User: The target is an HTH luxR-type domain-containing protein from Enterobacterales: MLNSFQSWPLRSLFPELSESQFRAAALYALGTSNREAASICCITESAIKKHLARSREALGLEDLASLRTLFNCRMLAGLYATIAELPSKSNPAVLSAV

The starting binder is an 85-residue minibinder: NEALEFLIDQLKLFLIAFKRMEKSGGGGGSDSLAFMIEAVEFMIALLEKIKNGEVTEEDIEKAKEFSKKIAEILARLEKKIRKSR

A model of the two together, with the target as the first chain:
């Protein structure tokens, strides 16, 4: 279930988006069809299209391809920043033991 | 390890999405996108090394370099896409 996107620790990277907008944008960025996204979110395809349009507008984007690009790039940047911060502060020997 | 496997699976899906964006190839300035694809591939390999306890100091230094450059690319991309006038 993609409900993990609601609790994903990087959700804060998208303060411009509502929960529904974030979920729709995330599924779109992963290549999910609007029909599949509607089923996963338990809403209509029309509602998914509305959430995607509102996501694009909230981020100031011209099209859905730009929405997908920005979403994925921002997520990747957040993951790199998180990893670059954490492992170097921990005892490397302890990290190797896991 | 379950968390690492989850992240690896998510990054593989991101890689597919990034490669789909690159397929619109007539878009020009794709050198930034090509770099982002490389960054995703490196992150996947890095997470597998962390899972297996094989990470080196060199791997961490490369991760820091990727992180810095990705942040710069993201900032340029957001300005270009958002039309910040």
């Amino acid at each position: 279930m993609l409900n993990s996107f609601q609790s994903w620790p990087l959700r804060s990277l998208f303060p411009e988006l509502s929960e529904s907008q974030f979920r729709a944008a995330a599924l779109y960025a992963l290549g999910t069809s609007n029909r599949e996204a509607a089923s996963i979110c338990c809403i209509t395809e029309s509602a998914i299209k509305k959430h995607l349009a509102r996501s694009r507008e909230a981020l100031g984007l011209e099209d859905l391809a730009s929405l997908r690009t920005l979403f994925n790039c921002r997520m990747l940047a957040g993951l790199y920043a998180t990893i670059a911060e954490l492992p170097s502060k921990s005892n490397p020997a302890v990290l190797s033991a896991v | 390890n379950e968390a690492l496997e989850f992240l690896i699976d998510q990054l593989k899906l991101f890689l597919i999405a990034f490669k789909r964006m690159e397929k619109s190839g007539g878009g020009g300035g794709s050198d930034s996108l090509a770099f982002m694809i490389e960054a995703v591939e490196f992150m996947i390999a890095l997470l597998e090394k962390i899972k297996n306890g094989e990470v080196t100091e060199e791997d961490i230094e490369k991760a820091k370099e990727f992180s810095k450059k990705i942040a710069e690319i993201l900032a340029r991309l957001e300005k270009k896409i958002r039309k910040s006038r």

Where is the site?

Expert: It is a largely helical, hydrophobic surface, centred on the target's Ser66 to Ile83 and including Ala29 to Gly31. All structures and outcomes here are computed, with no laboratory measurement behind them.

User: The first step makes E78D and I81L in binder helix 3. The start has no reliable placement, so their original contacts are unknown. What happens?

Expert: Predicted affinity holds level, and the start remains the incumbent. These conservative substitutions leave the binding position unresolved.

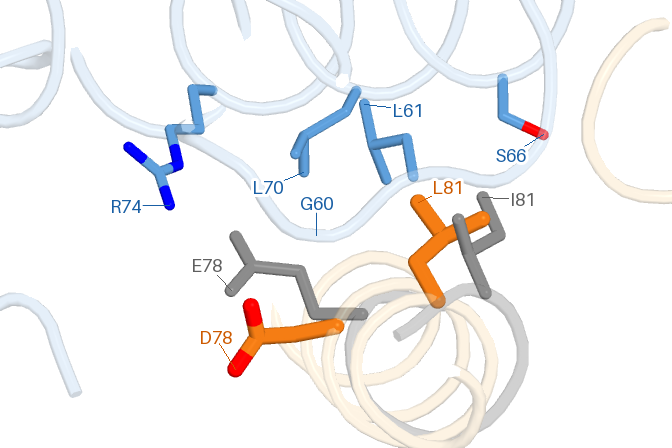
I81L and E78D near target Leu61, Ser66 and Arg74, with old side chains gray, new ones orange and target residues blue. The close-ups each come from a single predicted structure, whose polar contacts are dashed; the text goes by what most predictions agree on, which may be fewer bonds.

User: And V40I in helix 2, also without known contacts?

Expert: It makes no difference in silico and is dropped. With one extra carbon, the binder still finds no definite seat.

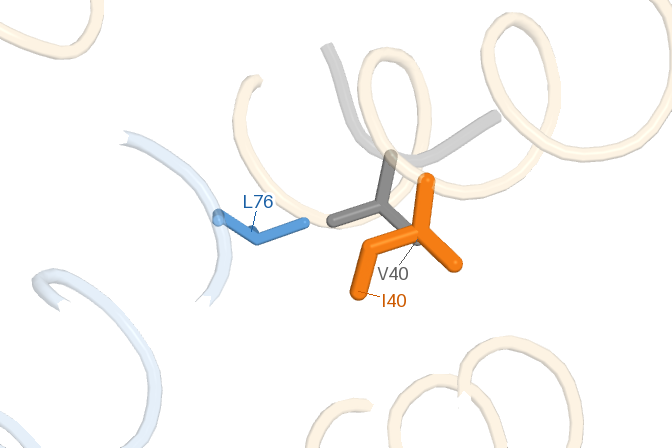
V40I beside target Leu76.

User: What about F14I in helix 1 with R85N at the C-terminus, both with unknown partners?

Expert: The pair is predicted to boost binding and becomes the incumbent. The binder now docks convincingly, with Ile14 against target Leu30, Asn72 and Met75, while Asn85 has no lasting partner. A compact aliphatic side chain may fit here better than a ring, though neither substitution is tested alone.

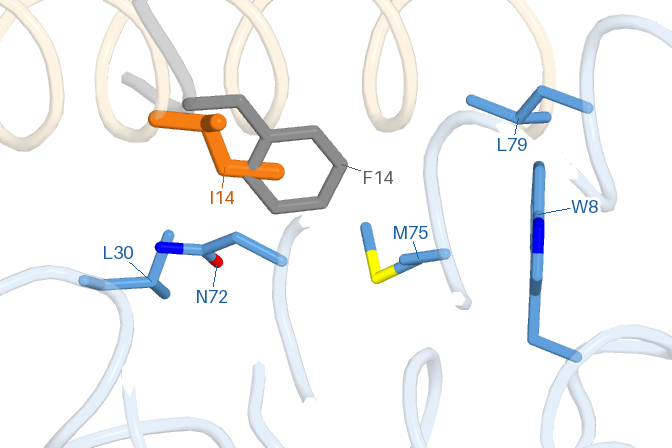
F14I among target Leu30, Asn72 and Met75.

User: In helix 1, Leu4 rests on target Leu95. How does L4W fare?

Expert: Predicted binding is unchanged, so Leu4 stays. Trp4 keeps no consistent contact. Elsewhere, binder Ile60 gains target Pro87 and binder Ile81 loses target Ser66. The Leu95 contact appears dispensable.

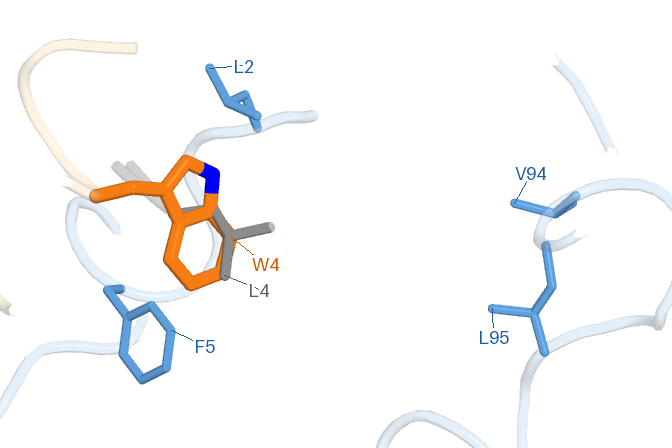
L4W near target Phe5 and Leu95.

User: Next come M21Q and S67I. Met21, in helix 1, grazes target Arg68 and Thr69; Ser67, in helix 3, meets target Tyr80.

Expert: The model finds binding no more likely, and neither is kept. In a shifted pose, Gln21 hydrogen-bonds to the backbone of target Ala29 and Leu30 and lies against Leu30 and Gly31, while Ile67 retains Tyr80. Binder Phe18 gains Leu30, but binder Leu7, Met36 and Val40 lose contacts, perhaps cancelling the gains.

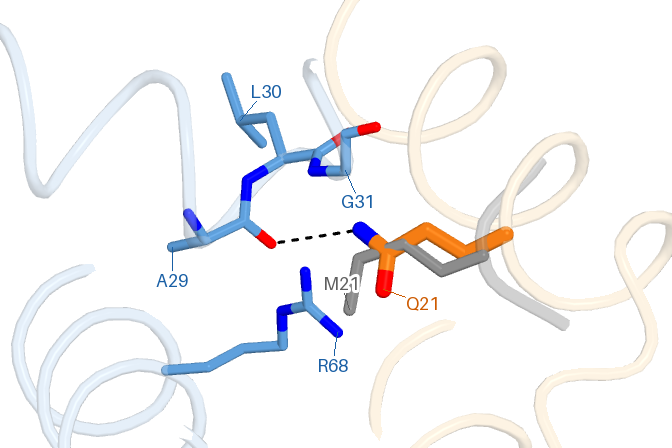
M21Q near target Ala29, Leu30 and Gly31, with the old binder laid onto the new pose.

User: Leu11, in helix 1, touches target Leu79, and Leu74, in helix 3, touches target Cys73 and Arg74. What do L11R and L74S do?

Expert: They are predicted to destabilize the complex and are discarded. The binder no longer docks reliably. Putting a charge and a small polar group in place of leucines probably disrupts hydrophobic packing, though either could be responsible.

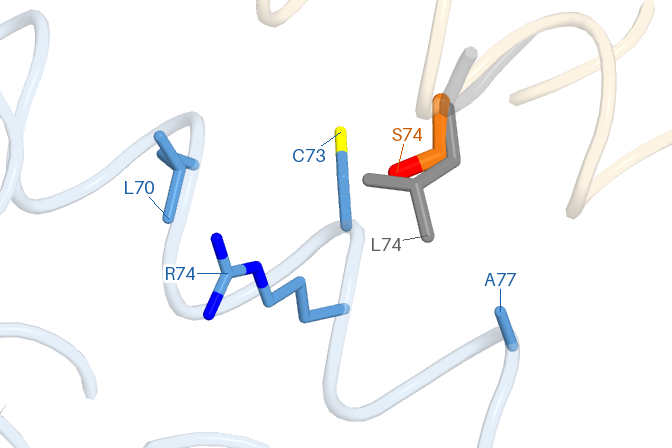
L74S facing target Leu70, Cys73 and Arg74.

User: And I81L alone, now that Ile81 sits against target Leu61 and Ser66?

Expert: Predicted affinity stays put, as does the incumbent. Leu81 touches the same residues, so the branching seems unimportant.

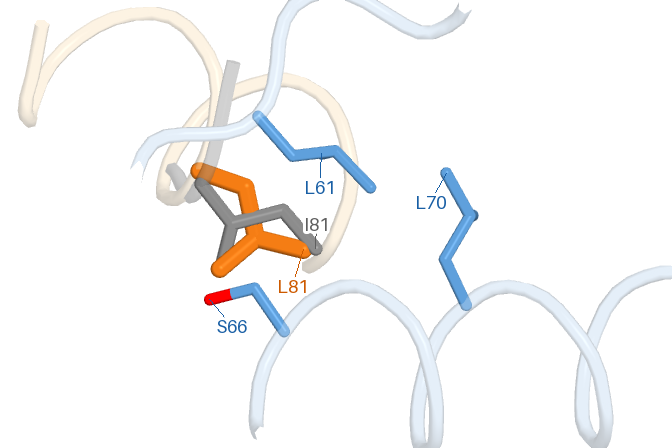
I81L beside target Leu61 and Ser66.

User: In helix 1, Gln10 contacts target Phe5 and Leu13 brushes target Leu30. What about Q10F with L13M?

Expert: The result is a tie in silico, and both are left behind. Phe10 reaches target Trp8, Leu30 and Met75, and Met13 settles on Leu30. Binder Ile14 loses Leu30 and Met75, suggesting that the packing is merely redistributed.

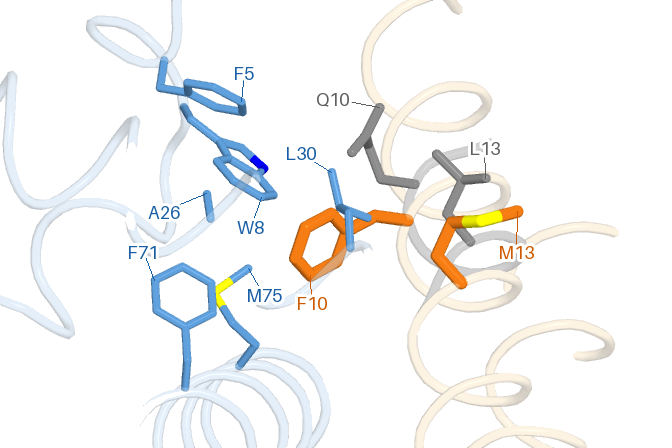
Q10F and L13M near target Trp8, Leu30 and Met75.

User: Ala17, in the same helix, lightly touches target Ala29 and Leu30. How does A17S do?

Expert: No change in binding is predicted, and Ala17 stays. The pose moves and Ser17 has no regular partner, so its hydroxyl apparently adds nothing.

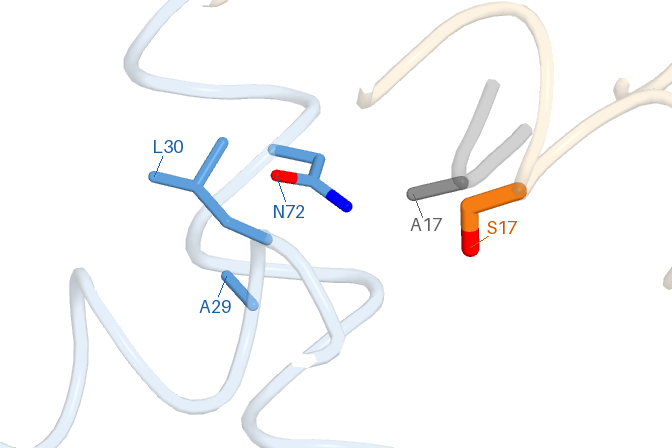
A17S near target Ala29 and Leu30.

User: Arg20, in helix 1, has no stable contact, and Leu46, in helix 2, leans on target Ile83. What follows from R20L and L46V?

Expert: Predicted stability is much the same, so the incumbent stands. Neither new residue holds onto the target. The binder shifts, its Lys83 forming a salt bridge with target Glu62 and its Leu7 leaving target Trp8. Gains and losses may balance.

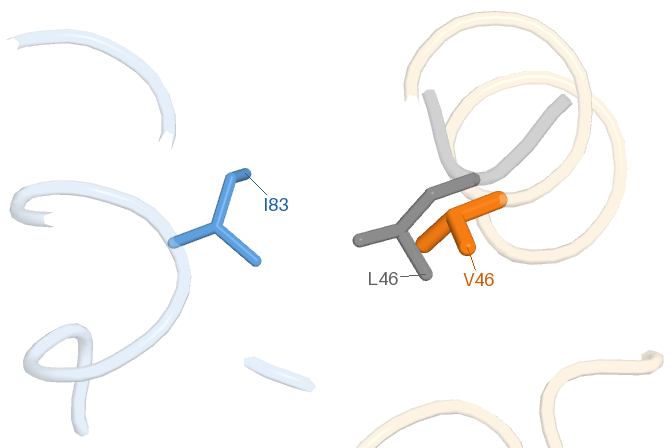
L46V beside target Ile83.

User: Suppose A3L joins I81L. Ala3, early in helix 1, has no steady partner, while Ile81 meets target Leu61 and Ser66.

Expert: The variant matches the incumbent in silico and is set aside. Leu3 reaches target Trp8 and Val98, and Leu81 touches Ser66 and Thr69. Added contacts need not raise predicted affinity.

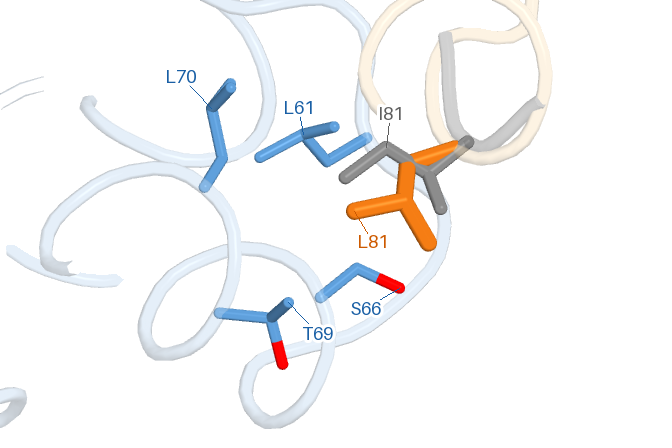
I81L near target Leu61, Ser66 and Thr69.

User: Ile14 lies against target Leu30, Asn72 and Met75, and Met36, in helix 2, against target Cys73 and Leu76. What of I14Y with M36W?

Expert: Predicted affinity falls, and both are rejected. Tyr14 keeps Leu30 and Asn72 but loses Met75, Trp36 keeps both partners, and binder Ile60 gains target Pro87. A poorly fitting ring at 14 would agree with the earlier phenylalanine result, but the bulky tryptophan could also be the cause.

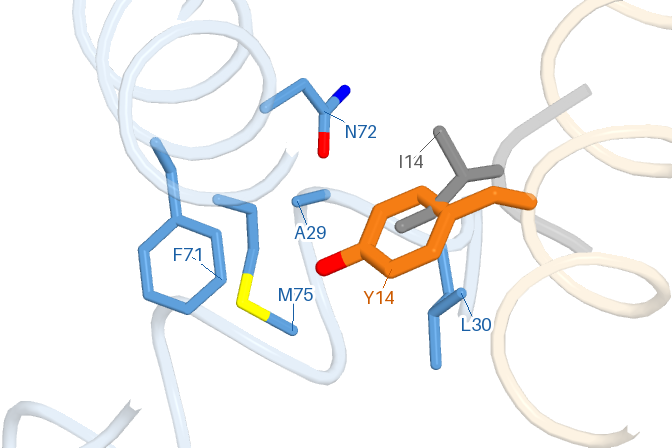
I14Y among target Leu30, Asn72 and Met75.

User: Met21 still only skims target Arg68 and Thr69. What does M21I do?

Expert: This substitution is predicted to stabilize the complex, giving a new incumbent. Ile21 nestles against target Leu30, Gly31 and Arg68, although binder Leu7 loses target Trp8 and Leu79, and binder Met36 loses Cys73. Glutamine also reached this patch, alongside S67I, without a predicted gain, so a compact, branched hydrophobe probably suits it better.

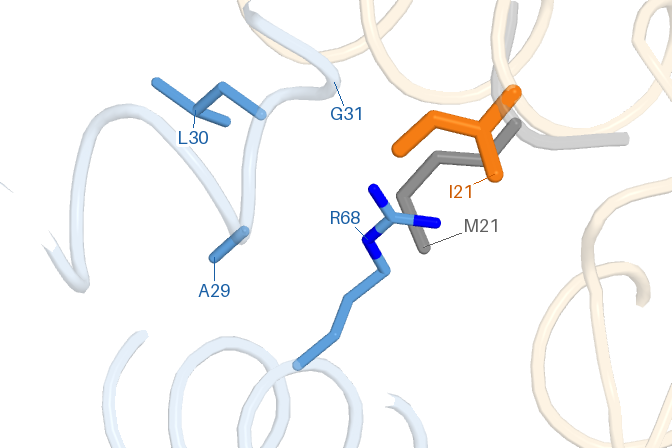
M21I near target Leu30, Gly31 and Arg68, with the old binder laid onto the new pose.

User: Now A3F and A39S. Ala3 lacks a consistent partner; Ala39, in helix 2, touches target Tyr80 and hydrogen-bonds to it through its own backbone.

Expert: The design is more likely to bind, by the model, and both carry forward. Phe3 covers target Thr82 and Leu86, and Ser39 hydrogen-bonds to Tyr80. Binder Met43 gains target Leu76, and binder Ile60 gains target Val94. The ring may extend the interface to a patch that Leu3 did not reach, while the serine hydroxyl may secure Tyr80. Their shares cannot be separated.

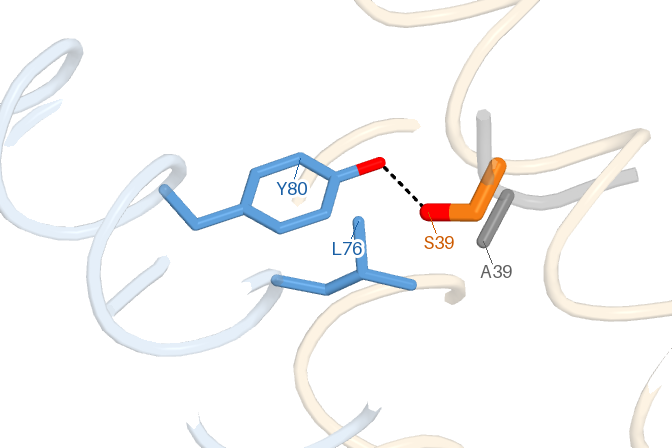
A39S beside target Leu76 and Tyr80.

User: In this incumbent, Ile81 contacts target Gly60 and Leu61. How does I81L compare here?

Expert: Predicted binding is again level, and Ile81 remains. Leu81 adds target Leu59 to those partners, but the isomers seem interchangeable.

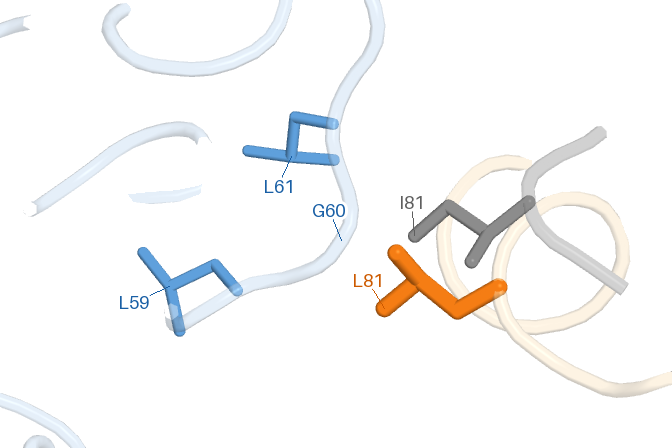
I81L near target Leu59, Gly60 and Leu61.

User: What about N1S and I60R? Terminal Asn1 has no lasting contact, and Ile60, in helix 3, rests on target Val94.

Expert: The pair outperforms the incumbent in silico and replaces it. Ser1 stays free and Arg60 only grazes target Ser88, so the contacts do not explain the gain.

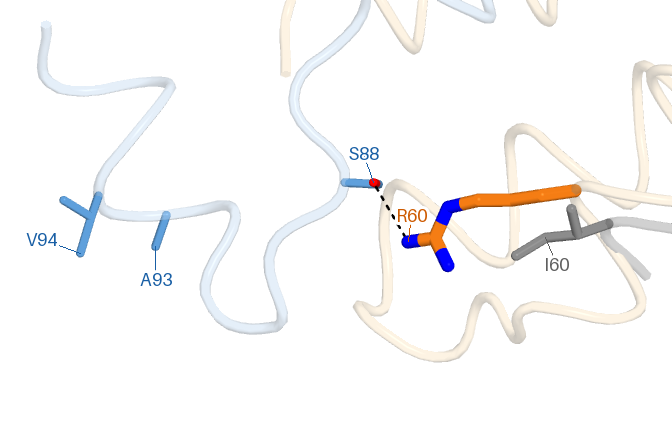
I60R near target Ser88 and Val94.

User: Which design is best overall?

Expert: That one, carrying N1S, A3F, F14I, M21I, A39S, I60R and R85N. It far outperforms the start in silico, with a confidently modelled interface: SEFLEFLIDQLKLILIAFKRIEKSGGGGGSDSLAFMIESVEFMIALLEKIKNGEVTEEDREKAKEFSKKIAEILARLEKKIRKSN

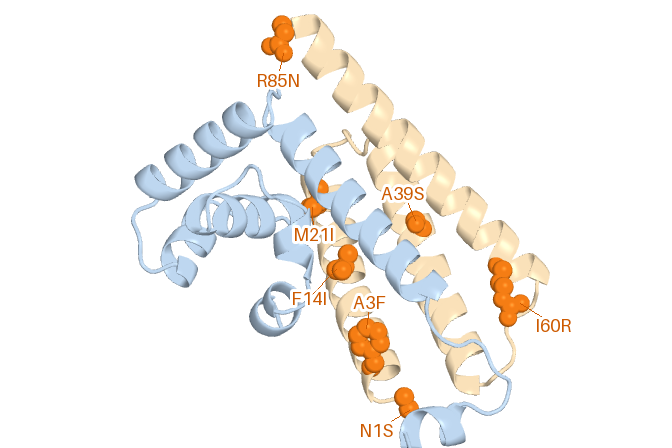
The final complex, with the target pale blue, the binder pale orange and side chains differing from the start as orange spheres.

User: What does this target want from a binder?

Expert: The predictions favor broad hydrophobic packing from all three helices. In helix 1, they favor branched aliphatic residues: Ile21 against target Leu30, Gly31 and Arg68, the only gain isolated to one substitution, and Ile14 against target Met75. Binder Phe18 covers target Asn72 and Met75, and aromatic Phe3 reaches Thr82 and Leu86.

Target Tyr80 is a hub, hydrogen-bonded by binder Ser39 and surrounded by nonpolar Phe42, Met43, Ala63, Phe66 and Ile70. Binder Met36 and Met43 cover target Leu76, Leu74 and Leu77 meet target Leu70, and position 81 accepts isoleucine or leucine.

The predictions disfavor replacing the leucines at 11 and 74 with charged or polar residues, and placing large aromatics at 14 and 36, though each warning rests on paired substitutions.